# Nanobody mutants against a bacterial HNH nuclease domain-containing protein

The target is a bacterial HNH nuclease domain-containing protein: MTSNRKKLTKKTENAILKEYNHLCAICGASGPHIHHIDGDPANNKLHNLLPLCPNHHLTDVHNPTKNMDPLKLGLFRQYKDPQILSPQFEPIFQRLRFLLVSFEKEDQ

The starting nanobody (numbered sequentially, as is the target): QVQLVESGGGLVQVGGSLRLSCVVSGSSALGFLIGWYRQAPGKRREMVADIYNDGYTDYAGSVKGRFTISRDNAKKTSYLQMNNVKPEDTGVYYCRLGNGRVYWGQGTQVTVSS

Computed backbone of the complex, before any changes:
């Protein structure tokens, strides 16, 4: 297969959509697309994927304050806590960027 | 703006060890995903190891158990510890940052001698 990117398997697509109830992970809108957090459409590892509606899937280059920082999206994917995307979290997020990037969860 | 600088490459004997480093500059943080790719002469560039912001790691089957990727977010550095190296590990090793777009370093040569 010489296509320029790997296609998302149905198993992986179903897994990521089921995890978010077939809705945009951020706002709950129906009909989400699968977003690749690292920016590489060939990286179809589940850890790299997030279902987003068109508004949240497309980066608005004219509005750099939109809450689409890939690291923040990764933290949101990890903890599934909407407070991570809130303005109140922004000072905490900036500290985490310098001190700690992730908190591994080994329980469950 | 974002620059990735690899170091630590060189000549290593079969069965030996080598540690590669990748320092990221031009960013306030190490980002979502950092990893290592390699390219041997006459072959395509291939993934070697990835480490995500939450510590999750993924390895190519050919290096699993021998190589270990880590990240030090305070130093904005990723390390690739290469143990028990084999001749097929010879190649140019590239640091890769995946953080909304992909950035590459210029590469560091690793040569495994018998």
């Amino acid at each position: 297969m010489t296509s320029n990117r790997k296609k998302l398997t149905k198993k992986t697509e179903n897994a990521i959509l089921k995890e978010y109830n077939h809705l945009c992970a951020i706002c709950g809108a129906s009909g989400p697309h699968i977003h690749h957090i690292d920016g590489d459409p060939a990286n179809n590892k589940l850890h790299n994927l997030l279902p987003l509606c068109p508004n949240h899937h497309l980066t608005d280059v004219h509005n750099p304050t939109k809450n689409m920082d890939p690291l923040k999206l990764g933290l949101f994917r990890q903890y599934k806590d909407p407070q991570i995307l809130s303005p109140q979290f922004e000072p905490i997020f900036q500290r985490l960027r310098f001190l700690l990037v992730s908190f591994e969860k080994e329980d469950q | 703006q974002v620059q990735l600088v690899e170091s630590g490459g060189g000549l290593v004997q079969v069965g030996g060890s080598l540690r590669l480093s990748c320092v990221v500059s031009g960013s306030s943080a190490l980002g979502f995903l950092i990893g290592w790719y390699r390219q041997a002469p006459g072959k395509r560039r291939e993934m070697v190891a990835d480490i995500y912001n939450d510590g999750y790691t993924d390895y190519a089957g050919s290096v699993k158990g021998r190589f270990t990727i880590s990240r030090d977010n305070a130093k904005k550095t990723s390390y690739l510890q290469m143990n028990n190296v084999k001749p097929e590990d010879t190649g140019v090793y590239y640091c890769r940052l995946g953080n909304g777009r992909v950035y590459w370093g210029q590469g560091t040569q690793v040569t495994v001698s018998s």

All structures and binding outcomes here are computed predictions, not measurements.

## F32H+L33Y

Engineered into the starting design, F32H+L33Y is predicted to loosen binding sharply. In CDR1, Phe32 lies against the target's Ile37, Asp38, Asn48, Pro70 and Gly74, and Leu33 touches its Asp38. The mutant has no reliable pose, so its contacts are unknown. A more polar ring at 32 or extra bulk at 33 could be responsible, and the starting design stays.

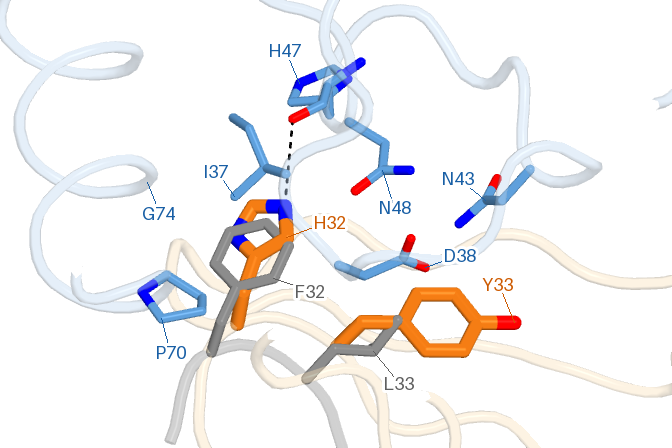
F32H+L33Y near the target's Ile37, Asp38, Asn48 and Pro70, with old side chains gray, new ones orange and target residues blue. Dashes in these pictures mark polar contacts in a single prediction; a bond that most other predictions lack is treated as absent in the text.

## L33V

The L33V change is predicted to be neutral for binding and is not kept. Valine still reaches the target's Asp38, so leucine's extra length seems dispensable. Elsewhere, the binder's Tyr52 loses touch with target Asn48, and its Gly100 loses a backbone hydrogen bond to target Ile37.

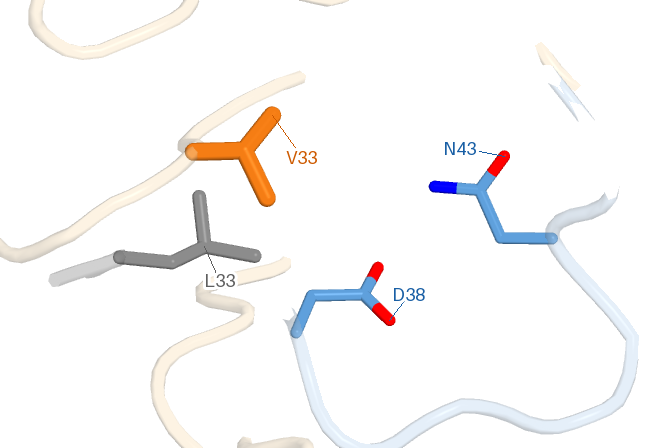
L33V beside the target's Asp38 and Asn43.

## S28D

The complex bearing S28D is likely no different in strength from the starting one. This CDR1 position trades contact with the target's Phe98 for a salt bridge to its Arg97. The gain and loss may cancel, and Ser28 stays.

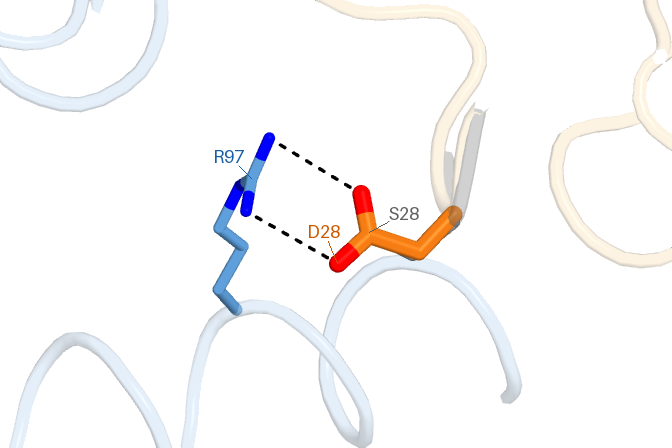
S28D and target Arg97, with the old binder laid onto the new pose.

## N53S+G98L

The model estimates that N53S+G98L greatly diminishes binding. Asn53 in CDR2 rests on the target's helical Leu71 and Gly74, while Gly98 in CDR3 grazes its Asp38. Serine may cover less of the helix, or leucine may crowd the loop, but no dependable pose emerges to tell us. Both changes are dropped.

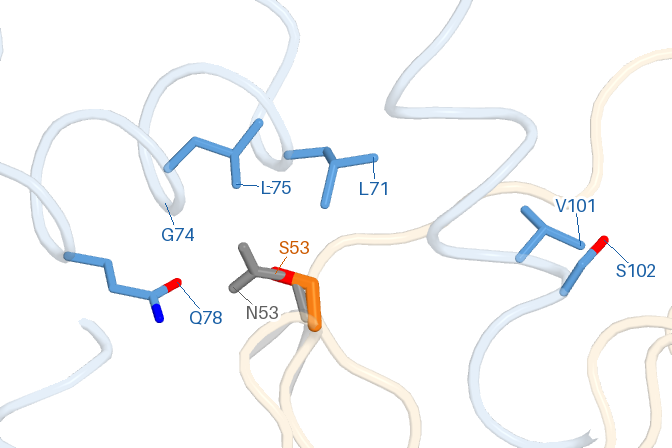
N53S by the target's Leu71, Gly74, Leu75 and Gln78.

## F32L+N53D

In the F32L+N53D mutant, the predicted interaction is much weaker, and the model cannot settle on a pose. The binder gives up the broad ring at 32 and gains a charge where Asn53 meets the target's nonpolar Leu71. Either could be costly, and neither is kept.

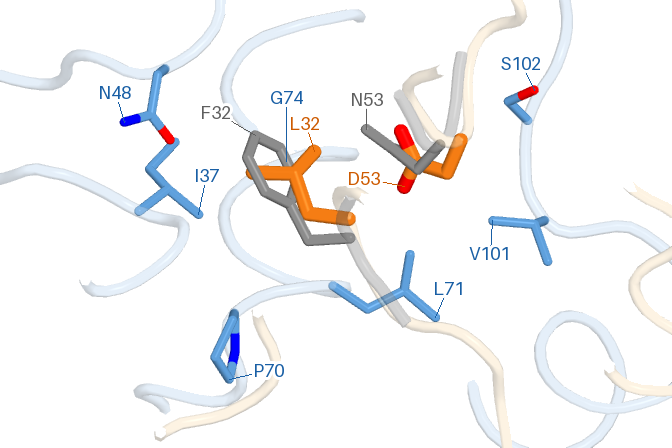
F32L+N53D laid onto the earlier pose, near the target's Ile37, Pro70, Leu71 and Gly74.

## N53L

With N53L present, the binder's grip is expected to stay about the same. Leucine keeps the target's Leu71 and exchanges its Gly74 for Leu75, while the binder's Phe32 slips off target Pro70. A hydrophobic side chain is apparently tolerated here, though this one earns no place in the design.

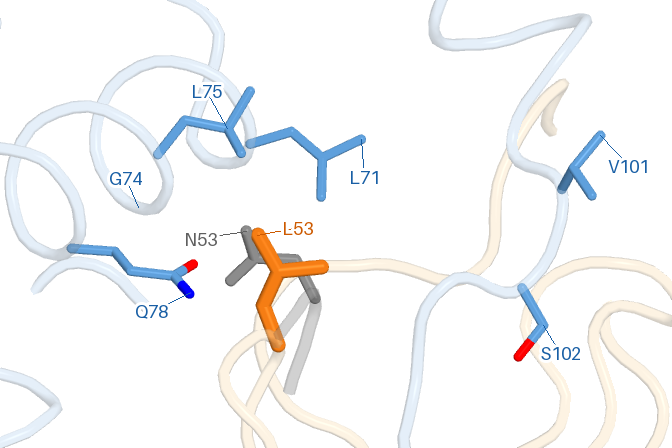
N53L facing the target's Leu71, Gly74 and Leu75.

## G31A+L33R+D54N

Introducing G31A+L33R+D54N loosens predicted binding drastically, leaving no trustworthy pose, and the mutant is discarded. Originally, the binder's Gly31 skims target Leu71 and Val101, and Asp54 hydrogen-bonds to target His47 and touches Gln78. Arginine at 33 might seem a natural partner for the target's Asp38, but any benefit is outweighed, whether by its own bulk or by the other changes.

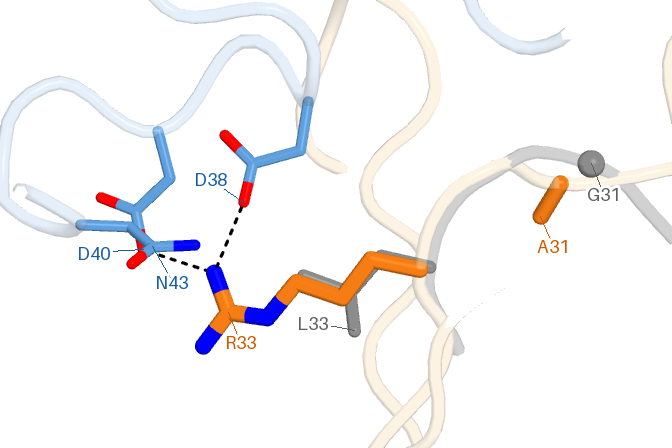
L33R and G31A, with the target's Asp38, Asp40 and Asn43.

## Y52N

The Y52N change badly hurts predicted binding and is rejected. Tyr52 in CDR2 hydrogen-bonds to the target's Asn43 and lies against its His47 and Asn48, whereas the mutant cannot be placed with confidence. Asparagine can also form hydrogen bonds, so the missing ingredient is probably tyrosine's reach and aromatic surface.

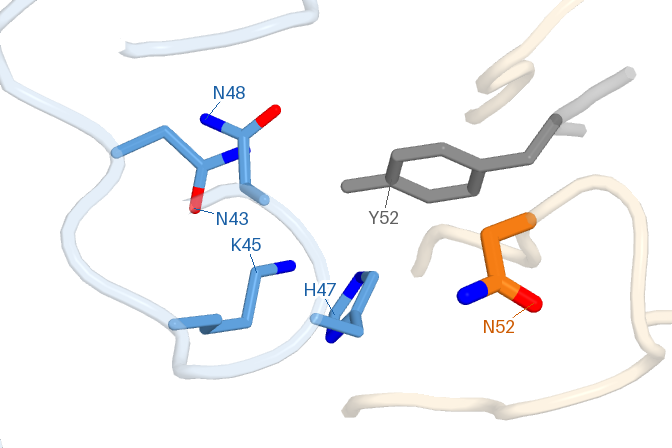
Y52N near the target's Asn43, His47 and Asn48.

## A29S+N53W

The complex bearing A29S+N53W is likely tighter than the starting one, and this becomes the best design so far. Trp53 retains the target's Leu71 and Gly74 and extends to Leu75, Gln78 and Leu100, although the binder's Asp54 lets go of that glutamine. Ser29 brushes target Arg97, where alanine had no steady contact. A large ring covering a mostly hydrophobic patch is an appealing explanation, but the serine may share the credit.

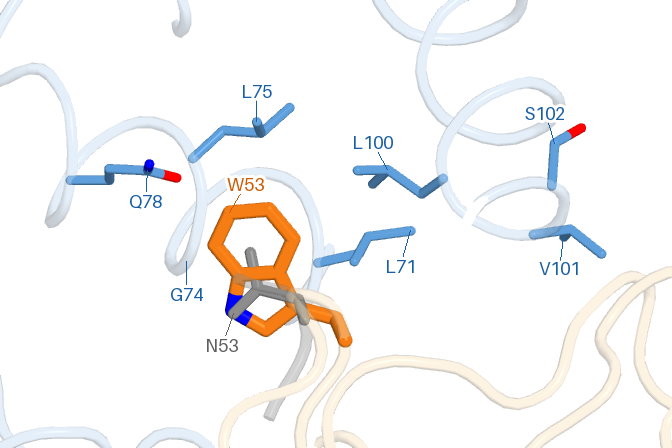
N53W among the target's Leu71, Gly74, Leu75, Gln78 and Leu100.

## S28D

The model estimates that S28D boosts binding in this background, so it is carried forward. The binder's Ser28 now hydrogen-bonds to target Arg97, and aspartate turns that into a salt bridge. The binder's Ser29 also settles against target Val101, and its framework Asn73 gains a hydrogen bond to the backbone of target Phe103. The same change was neutral earlier, perhaps because it then cost the contact with target Phe98.

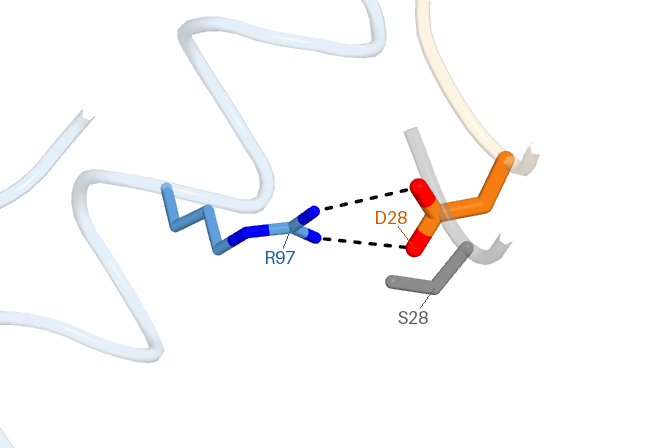
S28D beside the target's Arg97.

## L33T+D58S+N99D

In the L33T+D58S+N99D mutant, the predicted interaction is strengthened, and all three changes are kept. Thr33 still touches the target's Asp38 and adds a hydrogen bond, which neither leucine nor valine can offer. In CDR2, Ser58 replaces a salt bridge to target Lys45 with a hydrogen bond. In CDR3, Asp99 keeps the backbone bond to Asp38, but leaves target Pro70 and sits near the like-charged Asp69.

The binder's Gly100 also loses its bond to target Ile37, and its Arg96 lies less snugly against target Asp40. Thr33 is a plausible source of the gain, but it is not tested alone, and the other contact changes do little to explain the result.

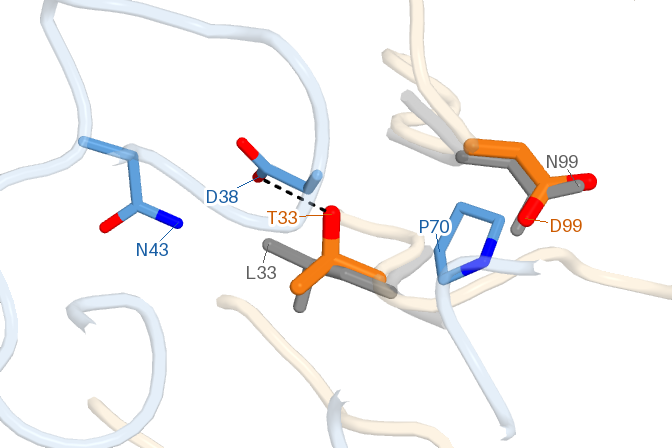
N99D and L33T near the target's Asp38, Asn43 and Pro70.

## S29A

With S29A present, the binder's hold is expected to loosen, so serine stays. Ser29 sits against the target's Val101, which alanine hardly reaches. The binder's Thr33 and Asn73 also lose close contact with target Asp38 and Glu104, respectively. This suggests that the serine helps seat the wider interface.

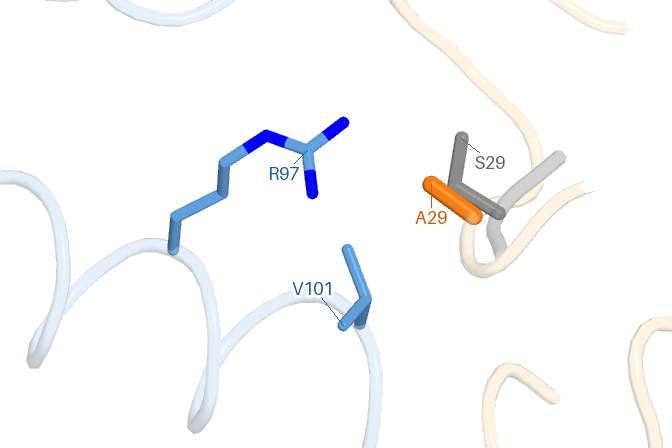
S29A near the target's Arg97 and Val101.

## S58K+G98N

Engineered into the best design so far, S58K+G98N is predicted to loosen binding severely, with no credible pose, and is set aside. The binder's Ser58 hydrogen-bonds to target Lys45, so lysine there would bring positive charges together. Asparagine at 98 also adds a side chain near target Asp38, where room may be scarce.

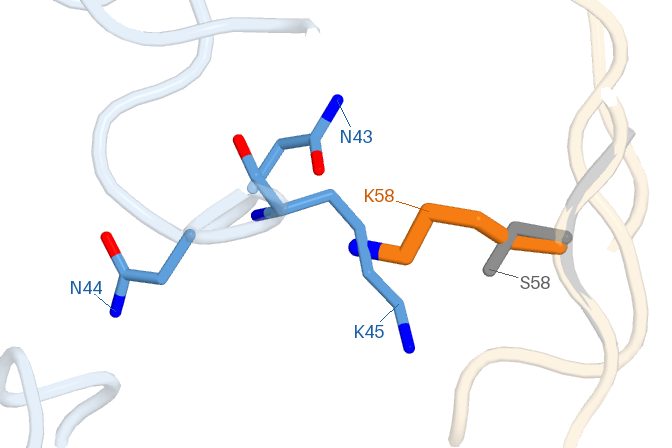
S58K laid onto the earlier pose, by the target's Asn43, Asn44 and Lys45.

## D28S

The D28S change is predicted to hurt binding, and Asp28 is retained. The salt bridge to the target's Arg97 reverts to a hydrogen bond, with no other notable shift. That supports the idea that the charge itself matters in this background.

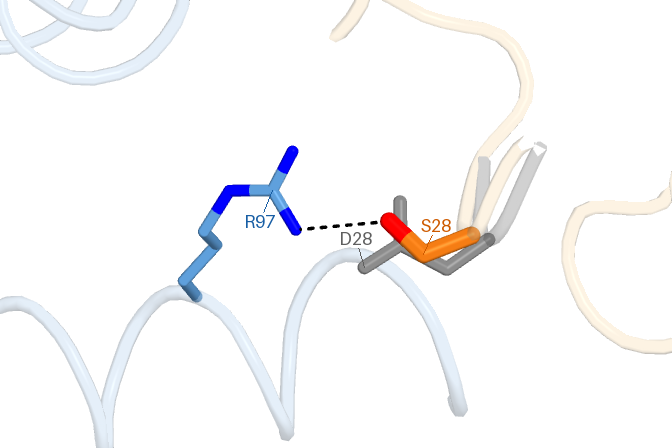
D28S next to the target's Arg97.

## Y52I+S58R+G100T

The complex bearing Y52I+S58R+G100T is likely far looser than with the best design so far, and has no convincing pose. The binder loses the tyrosine that engages target Asn43, His47 and Asn48, and again presents a positive charge to target Lys45. Threonine may also strain CDR3 where Gly100 bonds to the backbone of target Asp38. The effects cannot be separated, and none of the changes is kept.

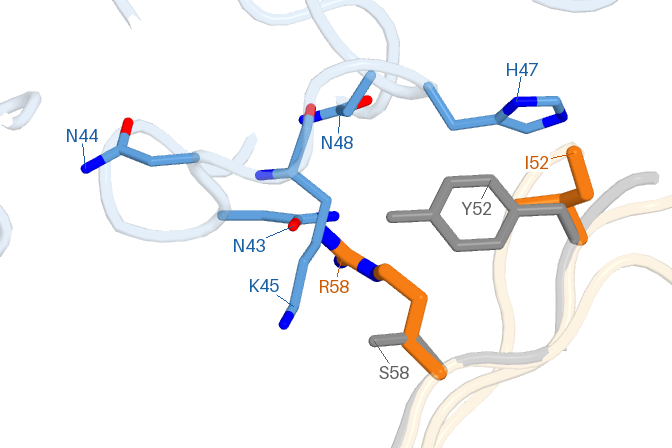
Y52I and S58R laid onto the earlier pose, near the target's Asn43, Lys45, His47 and Asn48.

## D50L+G98P

The model estimates that D50L+G98P diminishes binding steeply, leaving the pose unresolved, so both are dropped. The binder's Asp50 and Gly98 only lightly touch target Asn43 and Asp38, respectively, so lost contacts explain little. Proline restricts the backbone and could distort the CDR3 stretch that pairs with the target.

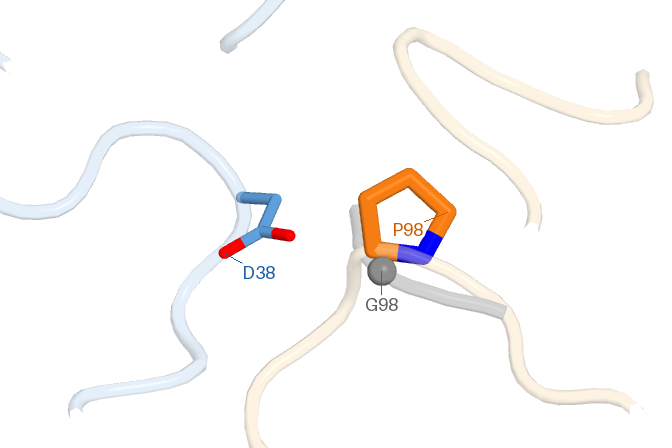
G98P laid onto the earlier pose, beside the target's Asp38.

## D50E+D54S+R101M

In the D50E+D54S+R101M mutant, the predicted interaction is greatly weakened, with no reliable pose, and the best design so far stands. The binder's Asp50 and Arg101 make only glancing contacts, the former with target Asn43 and the latter with Asp38 and Gly39. Asp54's hydrogen bond to target His47 is the clearest thing at risk, though the other changes could matter too.

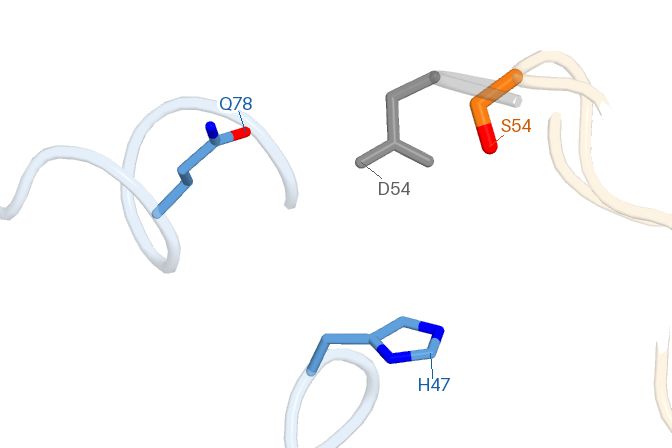
D54S near the target's His47 and Gln78.

## The final design

The best design overall carries S28D+A29S+L33T+N53W+D58S+N99D, and is predicted to bind far better than the start, with a confidently modelled interface.

Its sequence: QVQLVESGGGLVQVGGSLRLSCVVSGSDSLGFTIGWYRQAPGKRREMVADIYWDGYTSYAGSVKGRFTISRDNAKKTSYLQMNNVKPEDTGVYYCRLGDGRVYWGQGTQVTVSS

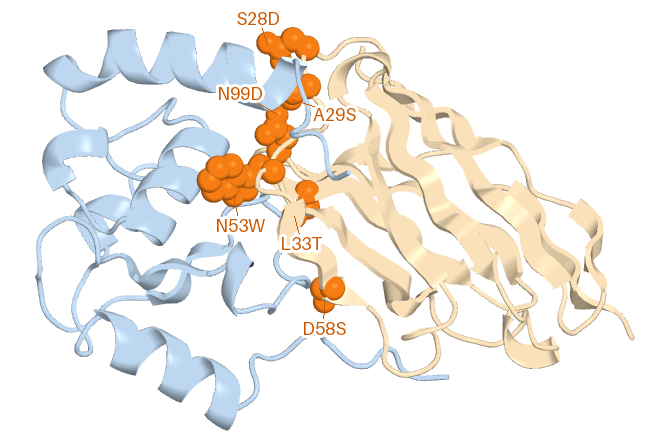
The final complex, with the target pale blue, the binder pale orange and side chains that differ from the start as orange spheres.

## What this target wants from a binder

The predictions favor aromatic side chains at the heart of the interface. Binder Tyr52, facing target Asn43, His47 and Asn48, has the most direct support. Phe32 covers the target's Ile37 and Pro70, and Trp53 spreads across its helical Leu71, Leu75 and Leu100, though neither is tested alone. Beside them, the model prefers aspartate at binder position 28 for target Arg97, and serine at 29 against target Val101.

The target's acidic loop is met by binder Thr33, which hydrogen-bonds to Asp38, by Arg96, which forms salt bridges with Asp38 and Asp40, and by the backbone of residues 99 and 100. Binder Asp54 and Ser58 hydrogen-bond to target His47 and Lys45. The framework joins in, with Arg71 pairing with target Glu104 and Asn73 bonding to the nearby backbone.

Above all, the predictions argue against giving up Tyr52. They also caution against large residues at binder position 33, positive charge at 58, and replacing Phe32, Asp50, Asp54, Gly98 or Gly100, although these warnings come only from mutants with several changes at once.